Mutating a minibinder against Mobiluncus mulieris shikimate kinase

The target was shikimate kinase from Mobiluncus mulieris: MMASHLALVSLPGAHLVDLARLLGERSGWPVIEVHEAADLLKADLTQPGIWVLPSNILETPVANRVEEFQVEGGRLIFVSMTWEDSWKAATAGMAPHESGLPWRATYRQLARERMRCLRKLADSEVSGNGTLAEVADRIEAEFGGKPV

The starting binder was a helical design of 68 residues: VSELIRRLIRKVLQGIFNGNLEPVAREVFRELNDAGRSGVSAEEAEEFLRKIAWFAAQFAAARRRRRR

Co-folded model of the target and the binder:
């Protein structure tokens, strides 16, 4: 059974809303989608639920709001994915003729920097690999277990 | 690849990460237009603009279906 205050974050393309909906079904808690990082500045952080955060939560003042969520007892989970899978999701169906400019290499660099920072900010990291049910099981195991 | 184009690529991708690609694309177009001839080859500019147009189309389509 999930606690009432959970937030999910990842790189672009992680399909967190579907994961959050499954967790909401299992827990009975509402899903709260934060579509833009700025919306977090006005959000009621005490509202129970499964929060879905955008990936751009690392800069002030949004980062401060995320820390407030954590102080209020919320748990922030980084649902990990490879930078390659994130790139494929972000570029779905892109023609192979993009090779003249370093789009992919630059994306890798930014994604790896983002992942490093998300790992530092999040309370836990859970692999996003596998089916939604498998990922949800991992989150429930991590969130429902005793803190280490 | 010119230093201007590298910087603009980073800005566009950060716009994707931040979910605000449209205003970033406008800024990037302005910066590219201001750079003049000596900073960027026509081929570099064309490849860059084509990719931005593609990203903008994908981003707009995603926003119409849902927001996250």
């Amino acid at each position: 059974m999930m606690a009432s205050h959970l937030a999910l974050v990842s790189l672009p393309g992680a399909h967190l809303v579907d994961l959050a909906r499954l967790l909401g079904e299992r827990s009975g808690w509402p899903v709260i989608e934060v579509h833009e990082a700025a919306d977090l500045l006005k959000a009621d952080l005490t509202q129970p639920g499964i929060w879905v955060l955008p990936s751009n939560i690392l800069e002030t003042p949004v980062a401060n709001r995320v820390e407030e969520f954590q102080v209020e007892g919320g748990r922030l989970i980084f649902v990990s994915m490879t930078w390659e899978d994130s790139w494929k999701a972000a570029t779905a169906g892109m023609a192979p003729h993009e090779s003249g400019l370093p789009w992919r290499a630059t994306y890798r660099q930014l994604a790896r920097e983002r992942m490093r920072c998300l790992r530092k900010l999040a309370d836990s990291e859970v692999s996003g690999n596998g089916t939604l049910a498998e990922v949800a099981d991992r989150i429930e195991a991590e969130f429902g277990g005793k803190p280490v | 690849v010119s230093e201007l184009i590298r910087r603009l690529i980073r800005k566009v991708l950060q716009g994707i990460f931040n979910g605000n690609l449209e205003p970033v694309a406008r800024e990037v177009f302005r910066e590219l237009n201001d750079a003049g001839r000596s900073g960027v080859s026509a081929e570099e500019a064309e490849e860059f603009l084509r990719k931005i147009a593609w990203f903008a189309a994908q981003f707009a389509a995603a926003r119409r279906r849902r927001r996250r």

The site centred on a target helix bearing W103, T106, Y107 and L110, with the loop from M94 to P102 leading into it and P12, S55 and N56 near its far end. Binder helix 1 lay along this helix, while binder helix 3 met the target's T91, M94, L101 and W103. All structures and outcomes here were computed, and none was confirmed by experiment. Each variant was built on the best design so far, which I call the template.

Following L13A+E44D, the target was predicted to be bound far worse than by the starting template. Binder L13 had rested on the target's W103, T106, Y107 and L110, whereas E44 only grazed L101. The variant could not be placed reliably. Alanine probably left a hollow over that hydrophobic surface, though the two mutations were not separated.

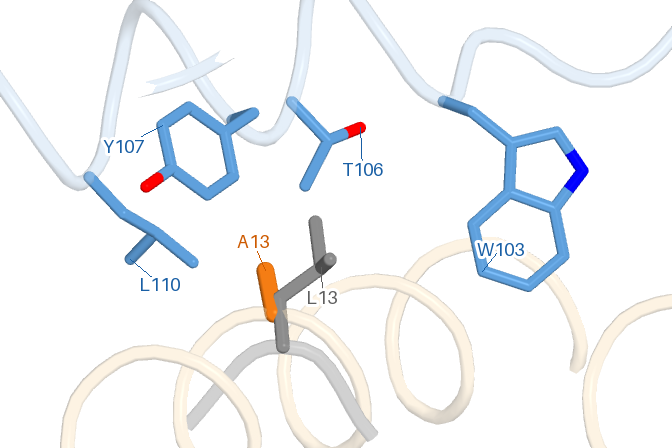
L13A beside target W103, T106, Y107 and L110, with the old side chain gray, the new one orange and target residues blue. Throughout, dashed lines are the polar contacts of just the one model drawn; a bond that most other predictions lack is treated as absent in the text.

The verdict on N18S+E47G was reduced predicted binding. Binder N18 had lain against target N56 and made a backbone hydrogen bond to it, and binder E47 had leaned on L101. No dependable model of the complex emerged. Both side chains shrank, and glycine also tends to loosen a helix, so either mutation could have been responsible.

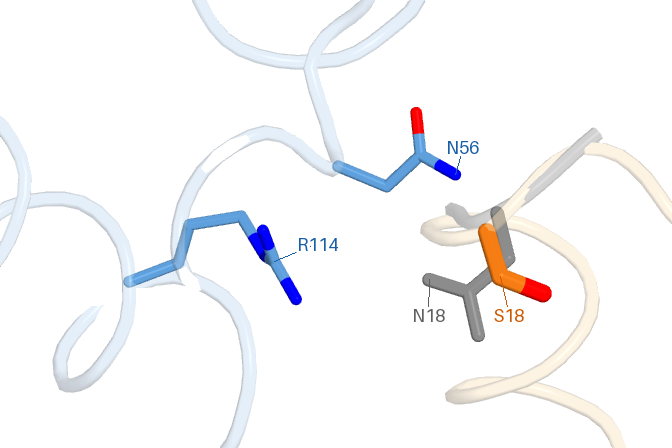
N18S with target N56 and R114.

The modelled complex between the target and the F17Y+F48M variant was far less tight than the template's. Binder F17 had sat among the target's P12, Y107, L110, A111 and R114, and F48 against W103. The new binding mode was uncertain. A hydroxyl may have been hard to fit into the largely nonpolar pocket, or methionine may have supported the tryptophan less well than a ring.

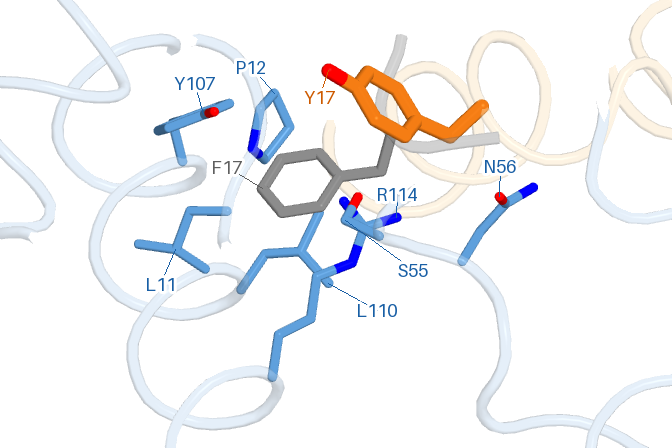
F17Y among target L11, P12, S55, N56, Y107, L110 and R114.

With E47D, the target was expected to be bound far better, and this variant became the template. Glutamate had simply packed against target L101. Aspartate, one methylene shorter, kept that contact while also touching S99 and hydrogen bonding to it. I infer that a short polar side chain suited the space beside this loop better than a long one.

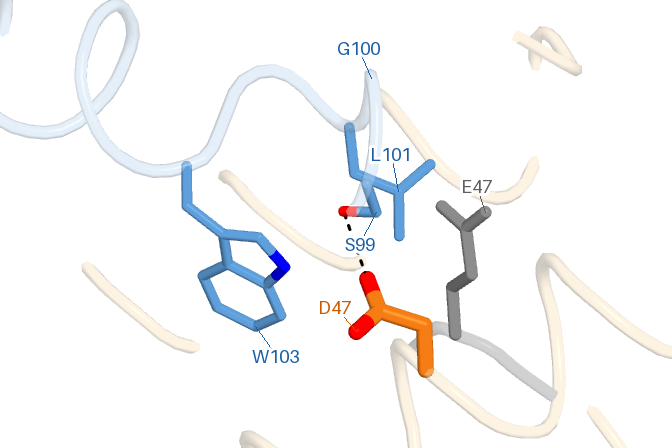
E47D beside target S99, G100, L101 and W103.

For R10E+E44D, the computed verdict was greatly reduced binding. Binder R10 had hydrogen bonded to target Q109 and lain against L110, but glutamate only brushed T106 and L110. Position 44 kept its contact with L101, and binder D47 gained a hydrogen bond to W103. The charge reversal is my main suspect, since R10 had paired with target E113 in the starting model, but E44D may have contributed.

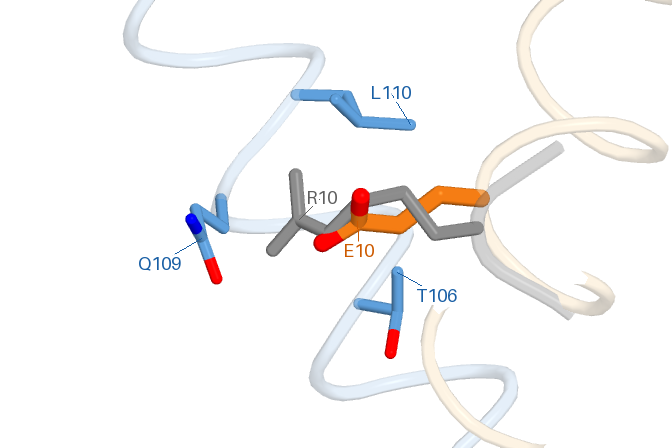
R10E near target T106, Q109 and L110.

The V12N variant was predicted to form a far weaker complex than the template. Binder V12 had packed against target W103, and with asparagine there the binder had no well-defined position. Although similar in size, asparagine carries an amide that needs hydrogen-bond partners, which probably made it a poor cover for the indole ring.

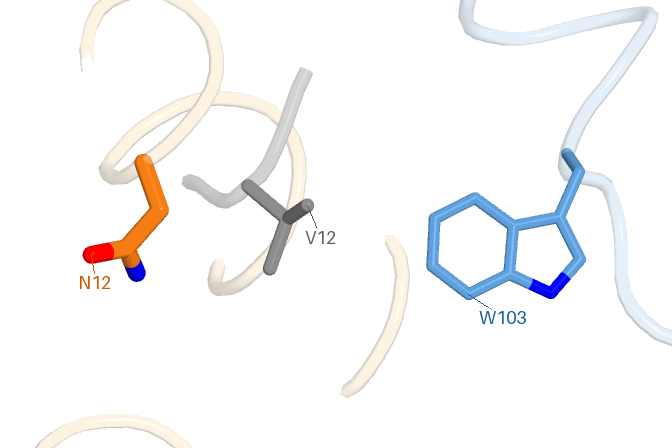
V12N beside target W103, with the variant laid onto the earlier design's pose.

Following I5W, predicted binding was worse than the template's. Both isoleucine and tryptophan touched target L101, so the larger ring found no new partner, and binder V1 lost its own contact with that leucine. The added bulk may have pushed the binder's N-terminus away.

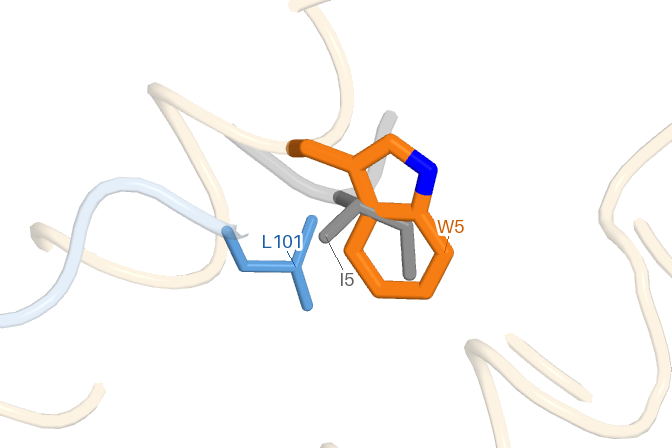
I5W against target L101.

The verdict on K51M+R66A was improved predicted binding, and both mutations were carried forward. Binder K51 had touched the target's M94 and W103, while methionine lay against P96, H97, S99 and W103. Binder D47 gained a hydrogen bond to the G100 backbone, and F48 reached L101. A flexible, uncharged side chain plausibly settled into this loop more easily, though neither mutation was tested alone. The gain came even though R66A gave up contact with target H35 and a salt bridge to E36, and binder N18 and W54 also lost interactions.

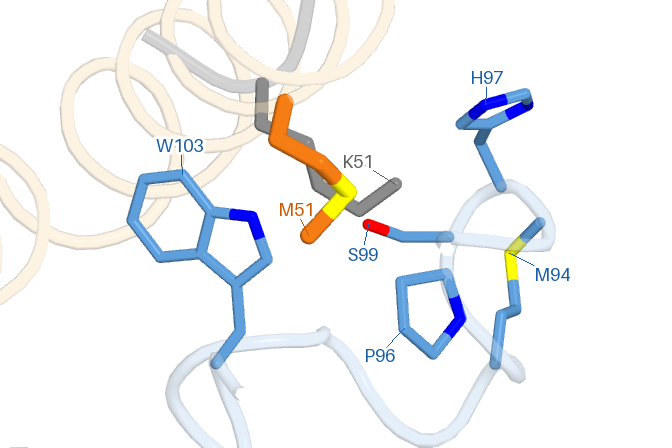
K51M with target M94, P96, H97, S99 and W103.

The complex with F17L+A56V was predicted to be tighter again, making this the new template. Leucine kept phenylalanine's contacts with target P12, Y107, L110, A111 and R114 and added a backbone hydrogen bond to R114. Next door, binder N18 formed a main-chain hydrogen bond with target N56. The smaller hydrophobe may have let the end of helix 1 seat better. Binder position 56 had no consistent target contact before or after, but valine could have acted through the fold.

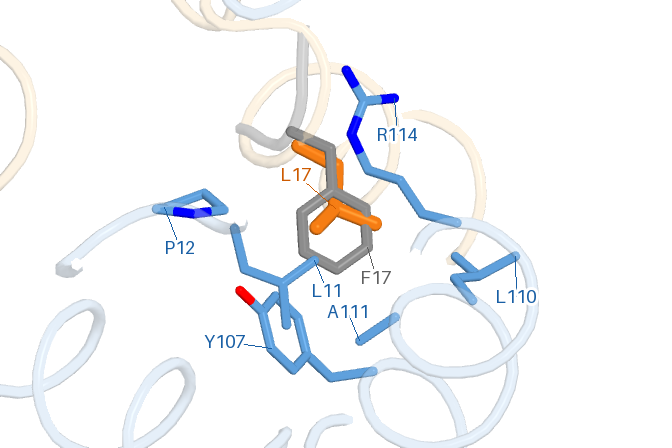
F17L among target L11, P12, Y107, L110, A111 and R114.

After Q14R+L17A, the target was expected to be bound far worse than by the template. Alanine lost the packing that binder L17 had made in the pocket, leaving a backbone hydrogen bond to target S55. R14 barely reached target L110, where glutamine had packed, and the hydrogen bonds from binder R10 to Q109 and N18 to N56 disappeared. Emptying the pocket seems the likelier cause, although the arginine cannot be excluded.

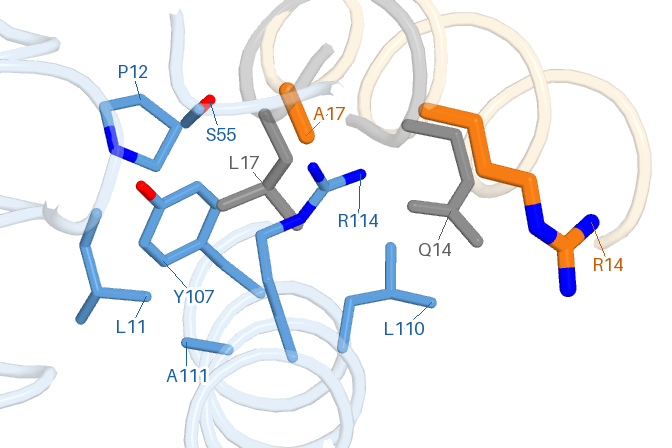
L17A and Q14R with target L11, P12, S55, Y107, L110, A111 and R114.

The computed verdict on M51F+F55Y was sharply reduced binding. Binder F51 kept target W103 but exchanged H97 and S99 for W87 and M94. Binder F55 had covered W87, T91 and W103, whereas tyrosine touched M94 and hydrogen bonded to the A90 backbone. Helix 1 changed too, with L17 losing target A111 and R114. The two larger side chains may have shifted the whole binder, at a cost that new hydrogen bonds did not repay.

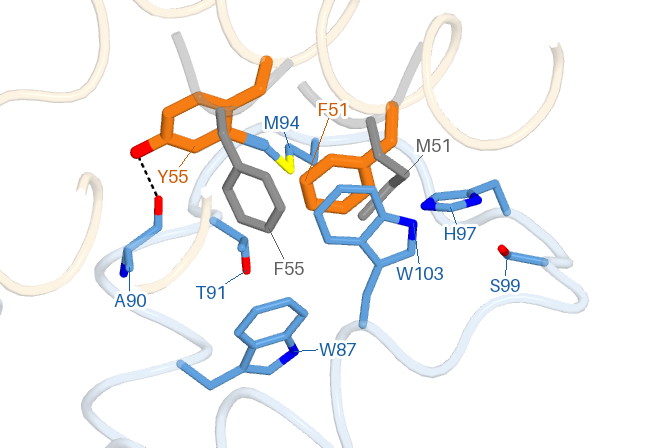
M51F and F55Y with target W87, A90, T91, M94, H97, S99 and W103.

In the model, D47V made a less tight complex than the template. Valine still touched target S99 but lost L101 and the hydrogen bonds to S99 and the G100 backbone, and binder M51 also came away from S99. A branched, nonpolar side chain was probably a poor match for the loop's exposed polar groups.

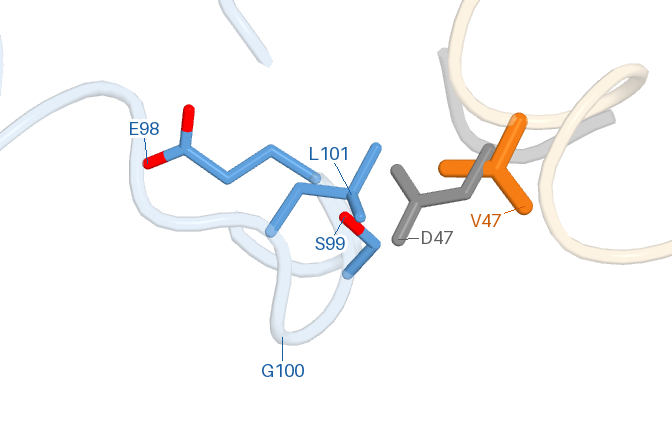
D47V beside target E98, S99, G100 and L101.

Following L13W+G19L, predicted binding was far worse. Binder L13 had fitted against target W103, T106 and Y107, while G19, in the loop after helix 1, just grazed S55. The variant had no trustworthy docked position. Tryptophan may have overfilled the centre of the interface, or leucine may have strained a turn that relied on glycine's flexibility.

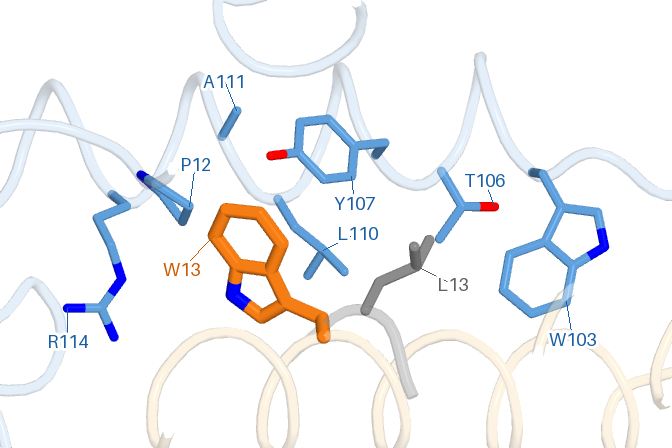
L13W among target P12, W103, T106, Y107, L110, A111 and R114.

The verdict on F48G was greatly reduced predicted binding. The binder's phenylalanine had packed against target L101 and W103, and glycine made no lasting contact. Neighbouring D47 also lost L101 and its hydrogen bonds to S99 and G100. The ring thus appeared both to bury hydrophobic surface and to hold helix 3 against the loop, though glycine may also have destabilised the helix.

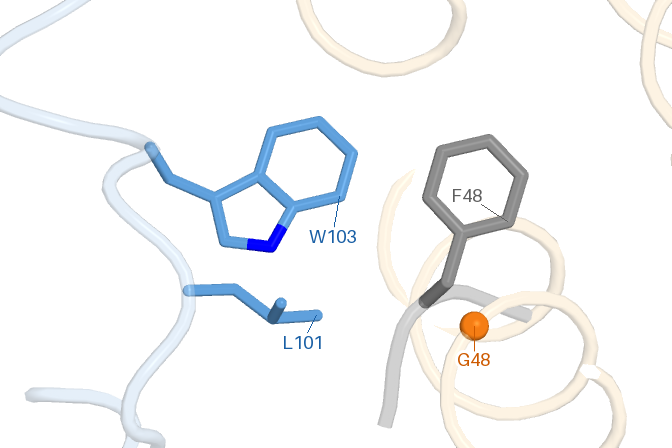
F48G with target L101 and W103.

The D47S+A62E complex was predicted to be about as tight as the template's, and the template was retained. Serine lost aspartate's hydrogen bonds and only skimmed target H97, S99 and L101, while binder position 62 made no steady contact either way. The contacts do not explain this tolerance. Unless A62E compensated, being small and polar may have mattered more at position 47 than those particular bonds.

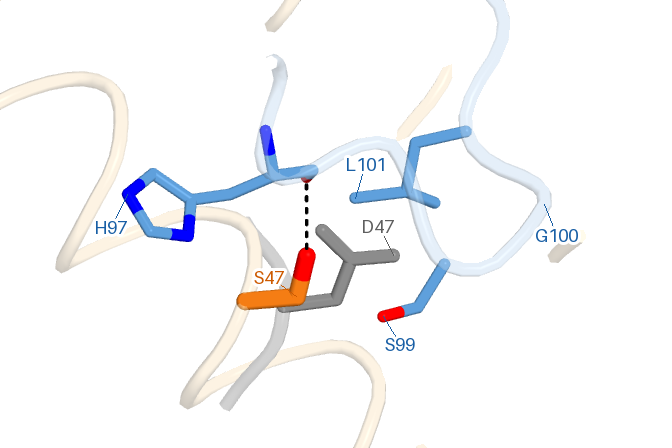
D47S near target H97, S99, G100 and L101.

With R10K, the target was expected to be bound about as well as by the template, which stayed in place. Lysine lost arginine's hydrogen bond to target Q109 and made only glancing contact with T106, Q109 and L110. That bond was apparently dispensable. Set beside the variant containing R10E, this suggests that charge counted for more here.

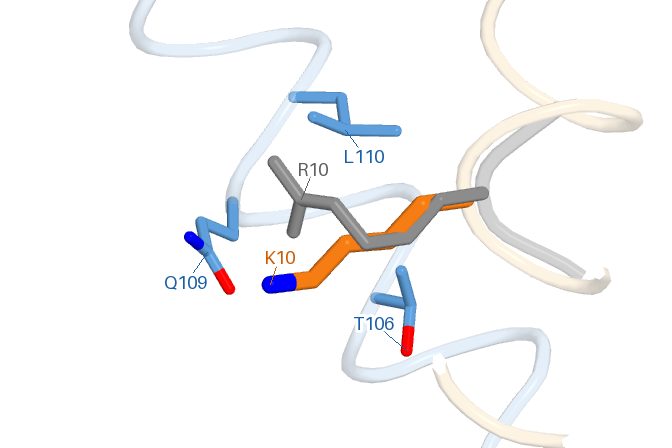
R10K near target T106, Q109 and L110.

For V1Y+M51N, the verdict was reduced predicted binding. Binder Y1 kept valine's contacts with target L101 and P102 and added hydrogen bonds to the G100 and L101 backbone. N51 hydrogen bonded to S99 and W103 but lost methionine's packing on H97 and S99, and binder N18 lost its main-chain bond to target N56. The new bonds may not have repaid the cost of taking polar groups out of water, though I cannot assign the loss to either mutation.

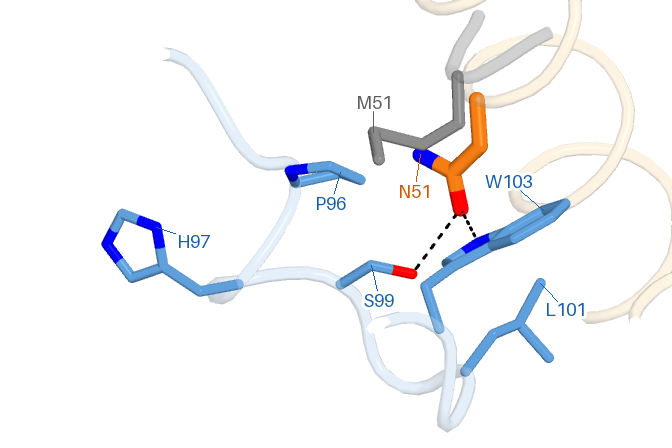
M51N with target P96, H97, S99, L101 and W103.

The modelled I16V+F55L complex was about as tight as the template's, and neither mutation was kept. Binder position 16 only grazed the target around P12 and Y107 in both forms. Binder L55 held on to W103 but lost W87 and T91, while W54 gained a hydrogen bond to the T91 backbone and contacts shifted around L17 and N18. Keeping a hydrophobe against W103 may have been enough.

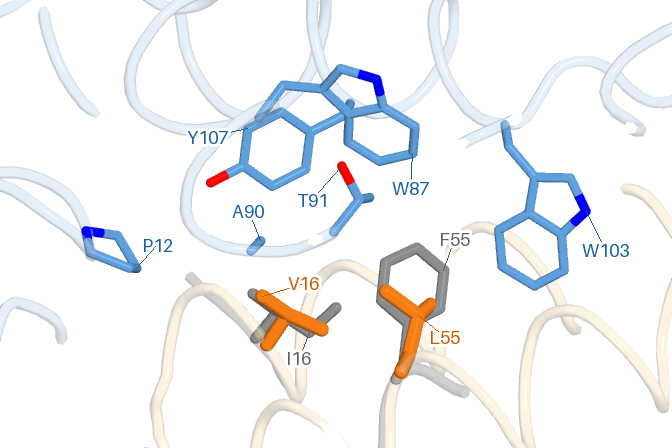
F55L and I16V with target P12, W87, A90, T91, W103 and Y107.

The best design overall carried F17L+E47D+K51M+A56V+R66A. Its interface was modelled with confidence, and it was predicted to bind far better than the starting design: VSELIRRLIRKVLQGILNGNLEPVAREVFRELNDAGRSGVSAEEAEDFLRMIAWFVAQFAAARRRARR

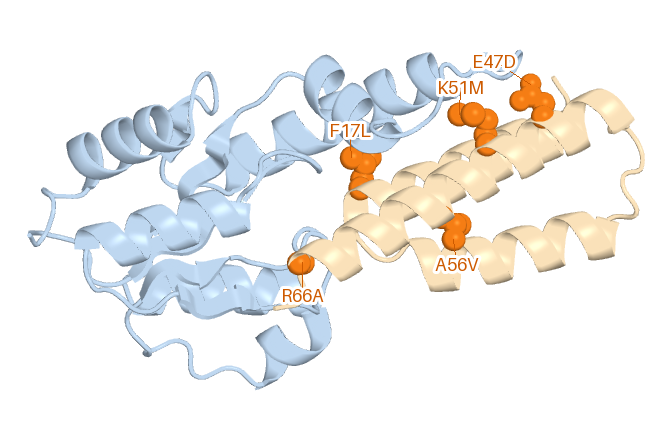
The whole final complex, with the target pale blue, the binder pale orange and side chains that differ from the start as orange spheres.

For this target, the predictions favored a close-fitting hydrophobic cover over W103 and its neighbours, supplied by binder I9, V12, L13, F48, M51 and F55. The single mutations argued most directly for a nonpolar residue at 12 and against stripping the side chain from 48. Evidence from paired mutations pointed to leucine at 13, leucine at 17 in the pocket between target P12 and R114, methionine at 51, and phenylalanine or leucine at 55. At the edges, the models preferred a short polar residue at binder position 47, facing target S99 and G100, and accepted arginine or lysine at 10.

The predictions argued against extra bulk at binder position 5 and valine at 47. Less certainly, they also disfavored alanine at 13 or 17, tryptophan at 13, tyrosine at 17 or 55, phenylalanine or asparagine at 51, and an acid at 10. Added hydrogen bonds were an unreliable guide to predicted binding when they came at the expense of packing.